The target was an ABC transporter substrate-binding protein from Pseudomonadota.

Target sequence: MTRFKTLLAVSILLLSAAALAQKERGAVEVVRETTNELFTLVDNNRQKYENDVQALRDDIRPILLDEVDTLYSGRLVLGRSARGMDSGKVEEFADALSDLLIRRYADGLLDFRTRDQVDILPLSGENTERMTRVKTRVTLDNGEQAPVDYVFRKTDDGWKIFDVIVEGISYVTTFRNQIGEAIRQEGFDTTLDKLQRGELQIETDG

Starting minibinder: EWDELLEMLDQLEEILKEIQDILEEVLIFLAEESSSSGGSKDSREFAEIIRKVIEKLLSKVQERNWEIMEIEIEELEED

Folding the sequences together gives this model.
């Protein structure tokens, strides 16, 4: 079952227009507008992307880089492994992580058929001026709903996503644990090289 | 040390998620039983309250994780 890949693809789908529209708007409006824009992109180009998934990856990559604080997420994943590390190495790691996610999960965006599969919930819980968690429910092809939450931080450029929580499982925490272990066992350079080649074993199934 | 605290919070998060999964199964069972007695309606309502409490606890643990990670990043940037 590719349920997790579908849910990660949904997560990517919901990420992409926030920075263009960010003024006084909260993170919920950002998610809503992003979902509309990305669904329109995929829907208008579905046959093209079904025949050339690299085109989909190429079109989504700059959108993702604008909406996600990939450097911040990468630093969270590295944690203490980043101590004393050159900032260029941290950037290289963050780029490699983003590339892995795009390579592994982008084609799942083609499984989306209608905007109504994503239900964006009103804000609830403990949100602050610096951090907002936007909750969604995604309807899968089998009719089941899965929770997908986006965690935003407030930056000088507006609200940016730094973590995604799929069925209660934090993406940052999962990668931090598994990549941290790989770095402890094989060192940073070896781990980064494997990540860039797609050879690092990362288990993201719940 | 910050990493050990984060690991403990990760373990707590996993436990809360497991409890949440169990509660979802209980709620499904109670929904199936509600057609047979009014007592199952009270049990369902109680289980829903516990589910909301567990959901709130899980959210608070995740928020604490992010706060600690942010502090760790700030310390790294000062170096």
């Amino acid at each position: 079952m590719t349920r997790f890949k579908t849910l990660l693809a949904v997560s990517i789908l919901l990420l992409s227009a926030a920075a263009l529209a960010q003024k006084e708007r909260g993170a919920v409006e950002v998610v809503r507008e992003t979902t509309n824009e990305l669904f329109t992109l995929v829907d208008n180009n579905r046959q093209k992307y079904e025949n050339d998934v690299q085109a989909l990856r190429d079109d989504i990559r700059p959108i993702l880089l604008d909406e996600v604080d990939t450097l911040y997420s990468g630093r969270l994943v590295l944690g203490r492994s980043a101590r004393g590390m050159d900032s260029g190495k941290v950037e290289e790691f963050a780029d490699a992580l983003s590339d892995l996610l795009i390579r592994r999960y982008a084609d799942g965006l083609l499984d989306f058929r209608t905007r109504d599969q994503v239900d964006i919930l009103p804000l609830s819980g403990e949100n602050t001026e610096r951090m907002t968690r936007v909750k969604t429910r995604v309807t899968l092809d089998n009719g089941e709903q899965a929770p997908v939450d986006y965690v935003f931080r407030k930056t000088d450029d507006g609200w940016k996503i730094f973590d995604v929580i799929v069925e209660g499982i934090s993406y940052v925490t999962t990668f931090r644990n598994q990549i941290g272990e790989a770095i402890r066992q094989e060192g940073f350079d070896t781990t980064l090289d494997k990540l860039q080649r797609g050879e690092l074993q990362i288990e993201t199934d719940g | 040390e910050w990493d050990e605290l984060l690991e403990m919070l990760d373990q707590l998060e996993e436990i809360l998620k497991e409890i949440q999964d169990i509660l979802e199964e209980v709620l499904i069972f109670l929904a199936e039983e509600s057609s047979s007695s009014g007592g199952s309606k009270d049990s369902r309502e109680f289980a829903e309250i516990i589910r909301k409490v567990i959901e709130k606890l899980l959210s608070k643990v995740q928020e604490r994780n992010w706060e600690i990670m942010e502090i760790e990043i700030e310390e790294l940037e000062e170096d």

Every structure and binding change here was computed by a model, not measured.

## Candidate 1

The binder swaps Glu70→Leu + Glu72→Lys were predicted to diminish binding. Both removed acids from helix 2, but neither version could be placed reliably on the target, so contacts offered no explanation. The starting design remained the parent sequence.

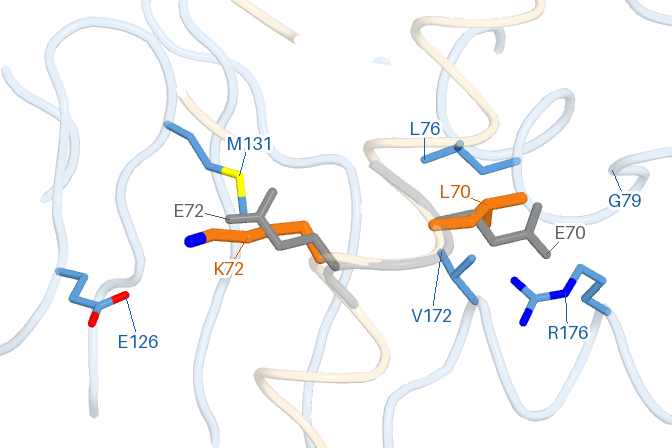
Glu70→Leu + Glu72→Lys near target Met131 and Arg176, with the old binder overlaid on the new pose, old side chains gray, new ones orange and target residues blue. These views use one predicted model apiece and draw its polar contacts as dashes; the text follows the consensus of the predictions, so the two can differ.

## Candidate 2

With Ser59→Glu, on helix 2, predicted binding was stronger. A credible pose emerged, with Glu59 resting against target Arg133 and forming a salt bridge to target Lys135. The longer, negative side chain probably anchored the helix to these basic strand residues. This became the parent sequence.

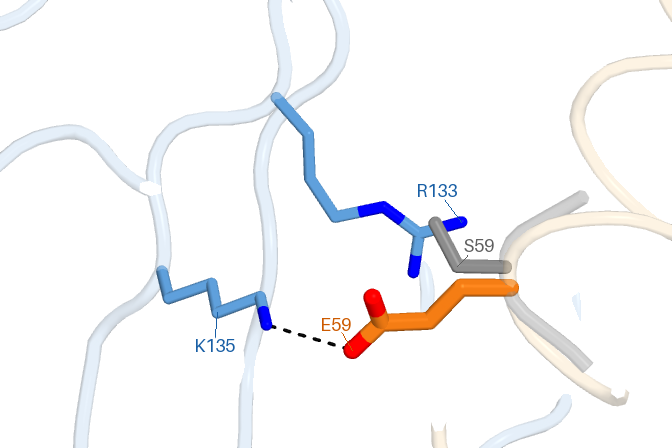
Ser59→Glu beside target Arg133 and Lys135.

## Candidate 3

Asp3→Gly + Leu6→Glu + Glu77→Asp left predicted binding about the same. On helix 1, the salt bridge to target Arg176 passed from position 3 to position 6, while the shortened acid at 77 still paired with target Arg75. This apparently even trade was not kept.

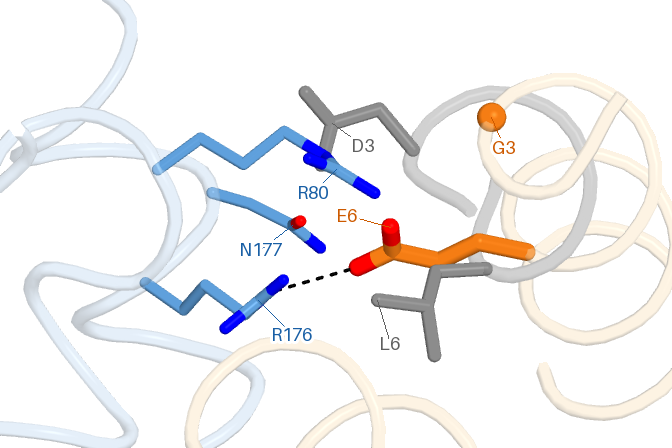
Asp3→Gly + Leu6→Glu near target Arg80, Arg176 and Asn177.

## Candidate 4

Met69→Asn + Ile73→Phe gave a poorer predicted binder. In the parent sequence, Met69 lay against target Arg176, and Ile73 against target Arg75 and Leu76. A shorter polar residue or a bulky ring may have disturbed that packing, but the new pose was too uncertain to tell.

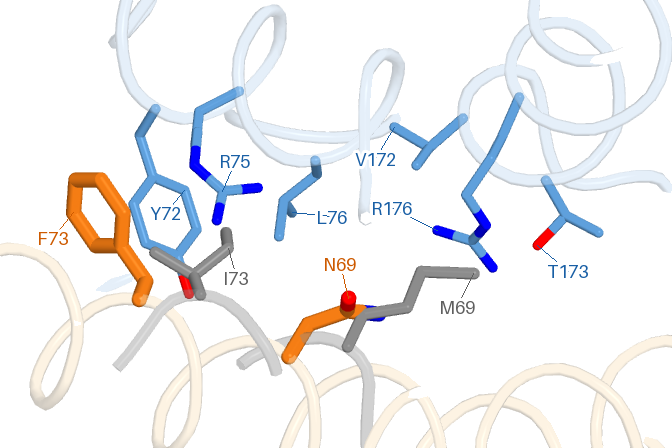
Met69→Asn + Ile73→Phe near target Arg75, Leu76 and Arg176.

## Candidate 5

For Glu7→Asp, the predicted effect was neutral. Neither acid at this helix 1 position held a steady target contact. Binder Glu74 lost its salt bridge to target Arg130, suggesting that pairing was dispensable. The parent sequence stood.

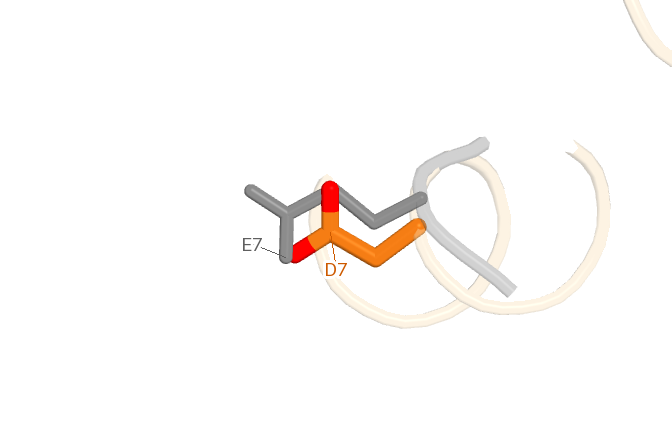
Glu7→Asp, with no target residue close enough to show.

## Candidate 6

After Gln62→Glu + Met69→Gln, the modelled interface deteriorated sharply, leaving no trustworthy pose. Gln62 had hydrogen-bonded to target Arg133 and the backbone of target Gly168, and glutamate lacks its amide donor. Met69's greasy contact with target Arg176 was also at stake, so neither swap could be blamed alone.

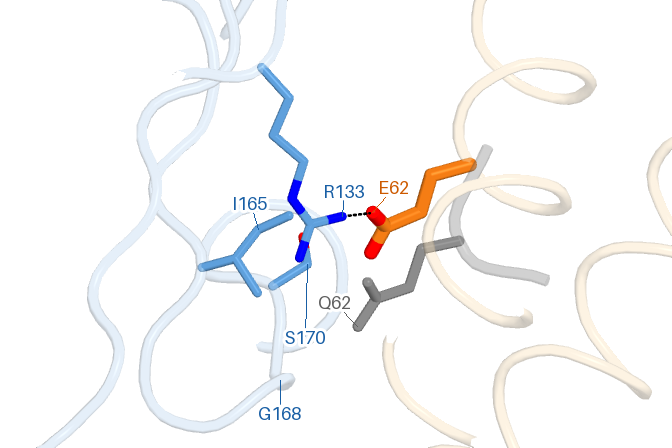
Gln62→Glu beside target Arg133 and Gly168.

## Candidate 7

Glu14→Ser + Ile73→Tyr made little difference to predicted binding and was set aside. Glu14 had only grazed the target. Tyr73 kept contact with target Arg75 and exchanged target Leu76 for Tyr72, while binder Met69 picked up Leu76. Packing losses at binder positions 59, 63 and 72 may have offset any gain.

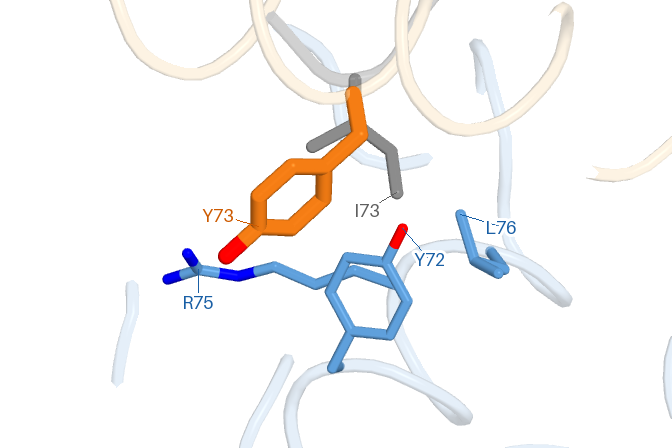
Ile73→Tyr among target Tyr72, Arg75 and Leu76.

## Candidate 8

Asp3→Thr + Trp66→Phe + Leu76→Ile was predicted to boost binding. Phe66 stayed on the target's Met131, Val151 and Phe162 and reached Val172, giving up contacts with Arg133 and Ile165 and a hydrogen bond to Asp163. A smaller, nonpolar ring plausibly suited this largely hydrophobic patch.

Position 3 traded a salt bridge with target Arg176 for a hydrogen bond to target Arg80, and Ile76 touched that arginine as well as target Arg83. All three swaps were carried forward, their separate contributions unknown.

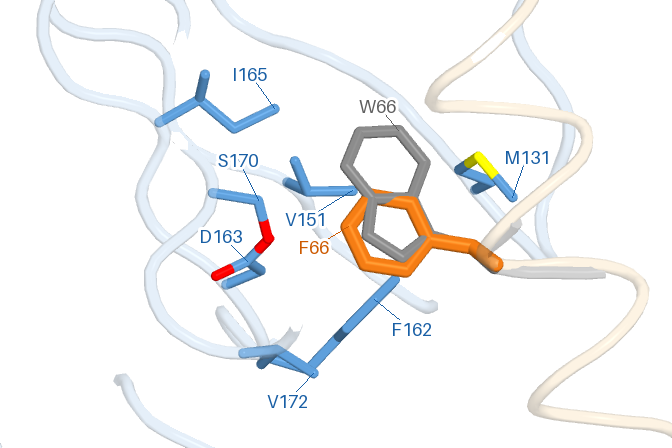
Trp66→Phe among target Met131, Val151, Phe162 and Val172.

## Candidate 9

The predicted effect of Glu59→Trp + Glu77→Trp was negative. Trp59 spread across the target's Met131, Arg133, Val151 and Ile165, and Trp77 met its Arg75 and Val90. That packing apparently could not replace the salt bridges to target Lys135 and Arg75. Binder Gln62 and Asp79 also lost their polar links to target Arg133 and Arg83, respectively.

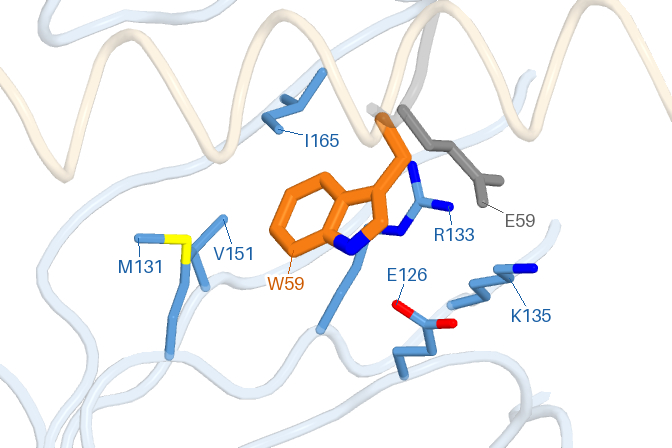
Glu59→Trp near target Met131, Arg133 and Lys135.

## Candidate 10

Asp10→Glu + Lys17→Gln + Glu63→Phe produced a better predicted binder and the next parent sequence. The longer Glu10 reached a salt bridge with target Arg176, and position 17 moved its hydrogen bond from the backbone of target Glu167 to that of Gly168. Phe63 kept target Met131 and added the loop's Glu126 and Thr128. Removing an acid near Glu126 may have helped, though no swap was tested alone.

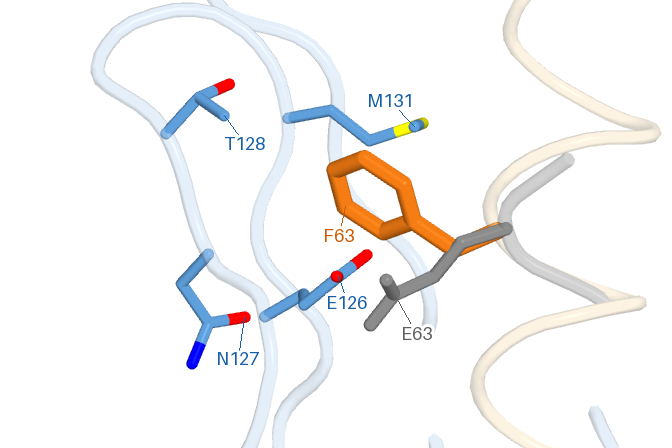
Glu63→Phe beside target Glu126, Thr128 and Met131.

## Candidate 11

Predicted binding was far weaker with Glu13→Ile + Ile68→Val + Glu72→Gln. Glu13 had only brushed the target, and position 68 had no lasting contact either way. Suspicion therefore fell on position 72, where a salt bridge to target Arg176 became a hydrogen bond and packing against target Arg80 disappeared. Binder Thr3 and Gln17 lost their hydrogen bonds too.

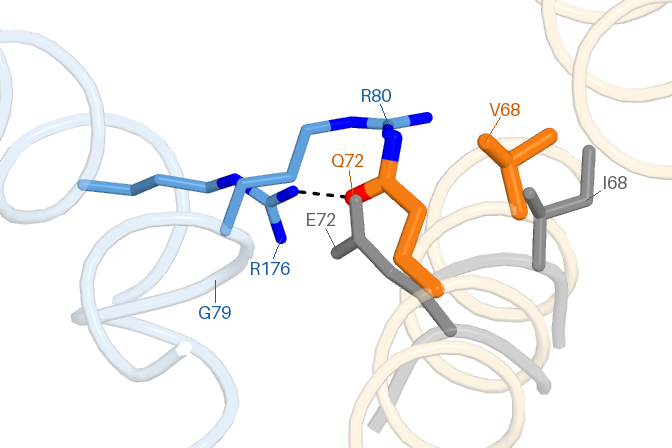
Ile68→Val + Glu72→Gln with target Gly79, Arg80 and Arg176.

## Candidate 12

Glu59→Ile + Gln62→Trp + Glu70→Gln was predicted to diminish binding greatly. The swaps removed the acids paired with target Lys135 and Arg130, along with the amide linking target Arg133 and Gly168. No dependable pose remained, probably because so much polar anchoring went at once.

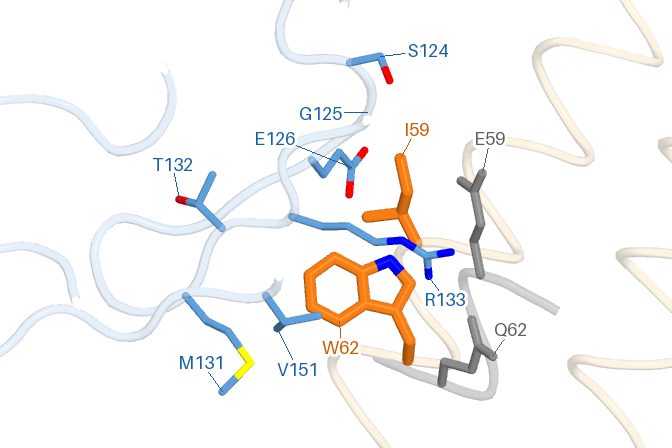
Glu59→Ile + Gln62→Trp near target Met131, Arg133 and Val151.

## Candidate 13

With Trp2→Val + Glu24→Leu, the modelled interface improved. Neither helix 1 position had engaged the target steadily. Now Val2 skimmed target Arg83, and Leu24 settled against target Gly168, perhaps covering that loop better than a charged group could. Binder Thr3 switched to target Arg83, which binder Leu6 also met, and binder Glu10 switched to target Arg80. Both swaps were kept.

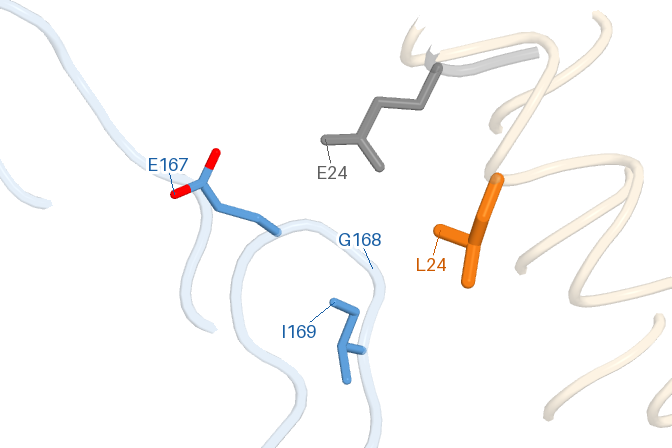
Glu24→Leu near target Glu167, Gly168 and Ile169, with the old binder overlaid on the new pose.

## Candidate 14

Asn65→Leu + Ile73→Val + Glu74→Ala had a positive predicted effect and was carried forward. Positions 65 and 74 shed marginal contacts, while Val73 kept the target's Arg75 and Leu76 but released Tyr72. Binder Leu58 and Met69 gained packing against target Gly168 and Val172, respectively. The swapped residues' own contacts explained little, although helix-favoring leucine and alanine may have steadied helix 2.

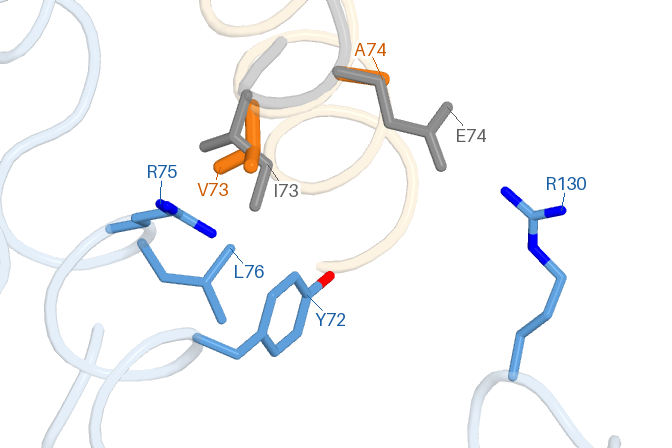
Ile73→Val + Glu74→Ala near target Tyr72, Arg75, Leu76 and Arg130.

## Candidate 15

Gln17→Arg + Phe63→Glu + Glu72→Arg made a much poorer predicted binder. Arg72 put positive charge beside target Arg176, plausibly turning attraction into repulsion. Gln17's hydrogen bond to target Asn177 and Phe63's packing also vanished. The pose shifted, and new salt bridges, including one from Glu63 to target Arg130, evidently did not compensate.

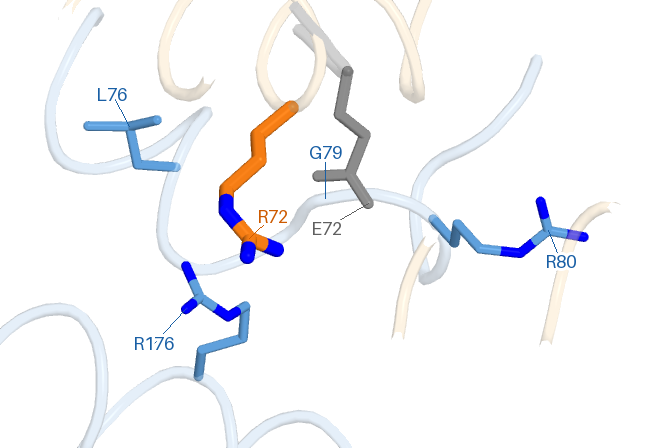
Glu72→Arg beside target Leu76, Arg80 and Arg176.

## Candidate 16

After Val2→Ala + Phe63→His + Ala74→Gln, predicted binding was essentially unchanged. His63 preserved the packing against target Glu126 and Met131 and added a hydrogen bond to Glu126, suggesting either ring could serve. Positions 2 and 74 altered only glancing contacts, and binder Leu6 left target Arg83. The parent sequence stayed.

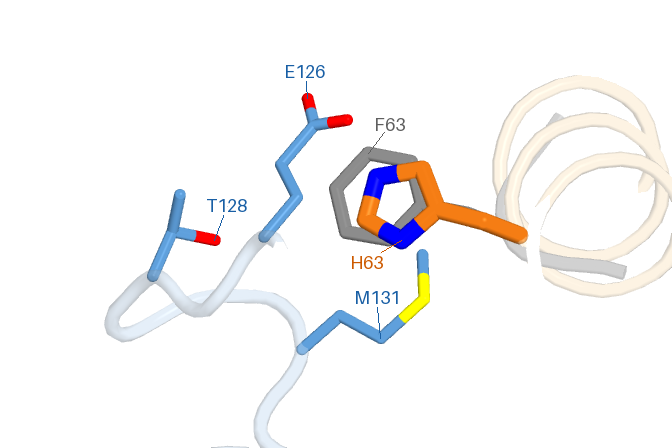
Phe63→His beside target Glu126, Thr128 and Met131.

## What the predictions favored

Candidate 14 was the best overall, a far better predicted binder than the start, with a confidently modelled interface.

Final sequence: EVTELLEMLEQLEEILQEIQDILLEVLIFLAEESSSSGGSKDSREFAEIIRKVIEKLLEKVQFRLFEIMEIEVAEIEED

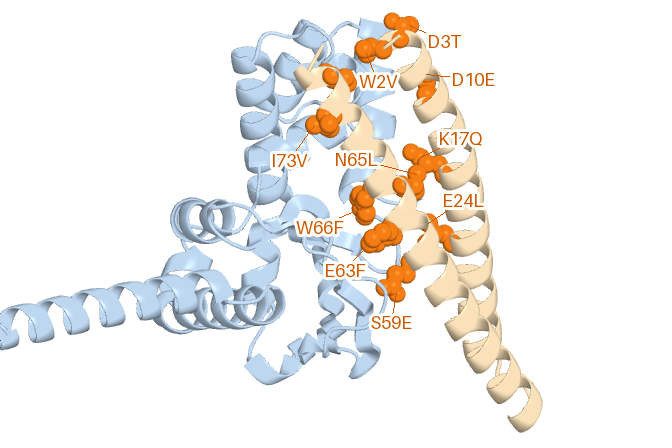
The final complex, with the target pale blue, the binder pale orange and side chains that differ from the start as orange spheres.

The predictions favored acids facing the target's basic residues: binder Glu59, Glu70, Glu72 and Glu77 paired with target Lys135, Arg130, Arg176 and Arg75, respectively. Binder Glu10, Glu13 and Asp79 added further salt bridges, while Thr3, Gln17 and Gln62 supplied hydrogen bonds.

Between these polar anchors, the favored binder placed Phe66 on the hydrophobic patch, a ring at 63, Met69 against target Val172 and Arg176, branched nonpolar residues at 73 and 76, and Leu24 and Leu58 against the target's Gly168 loop.

Most swaps came in groups, so the cautions remained inferences: the predictions argued against trading the acids at 59 and 77 for hydrophobic bulk, neutralizing or reversing the charge at 72, replacing Gln62, or making position 69 polar.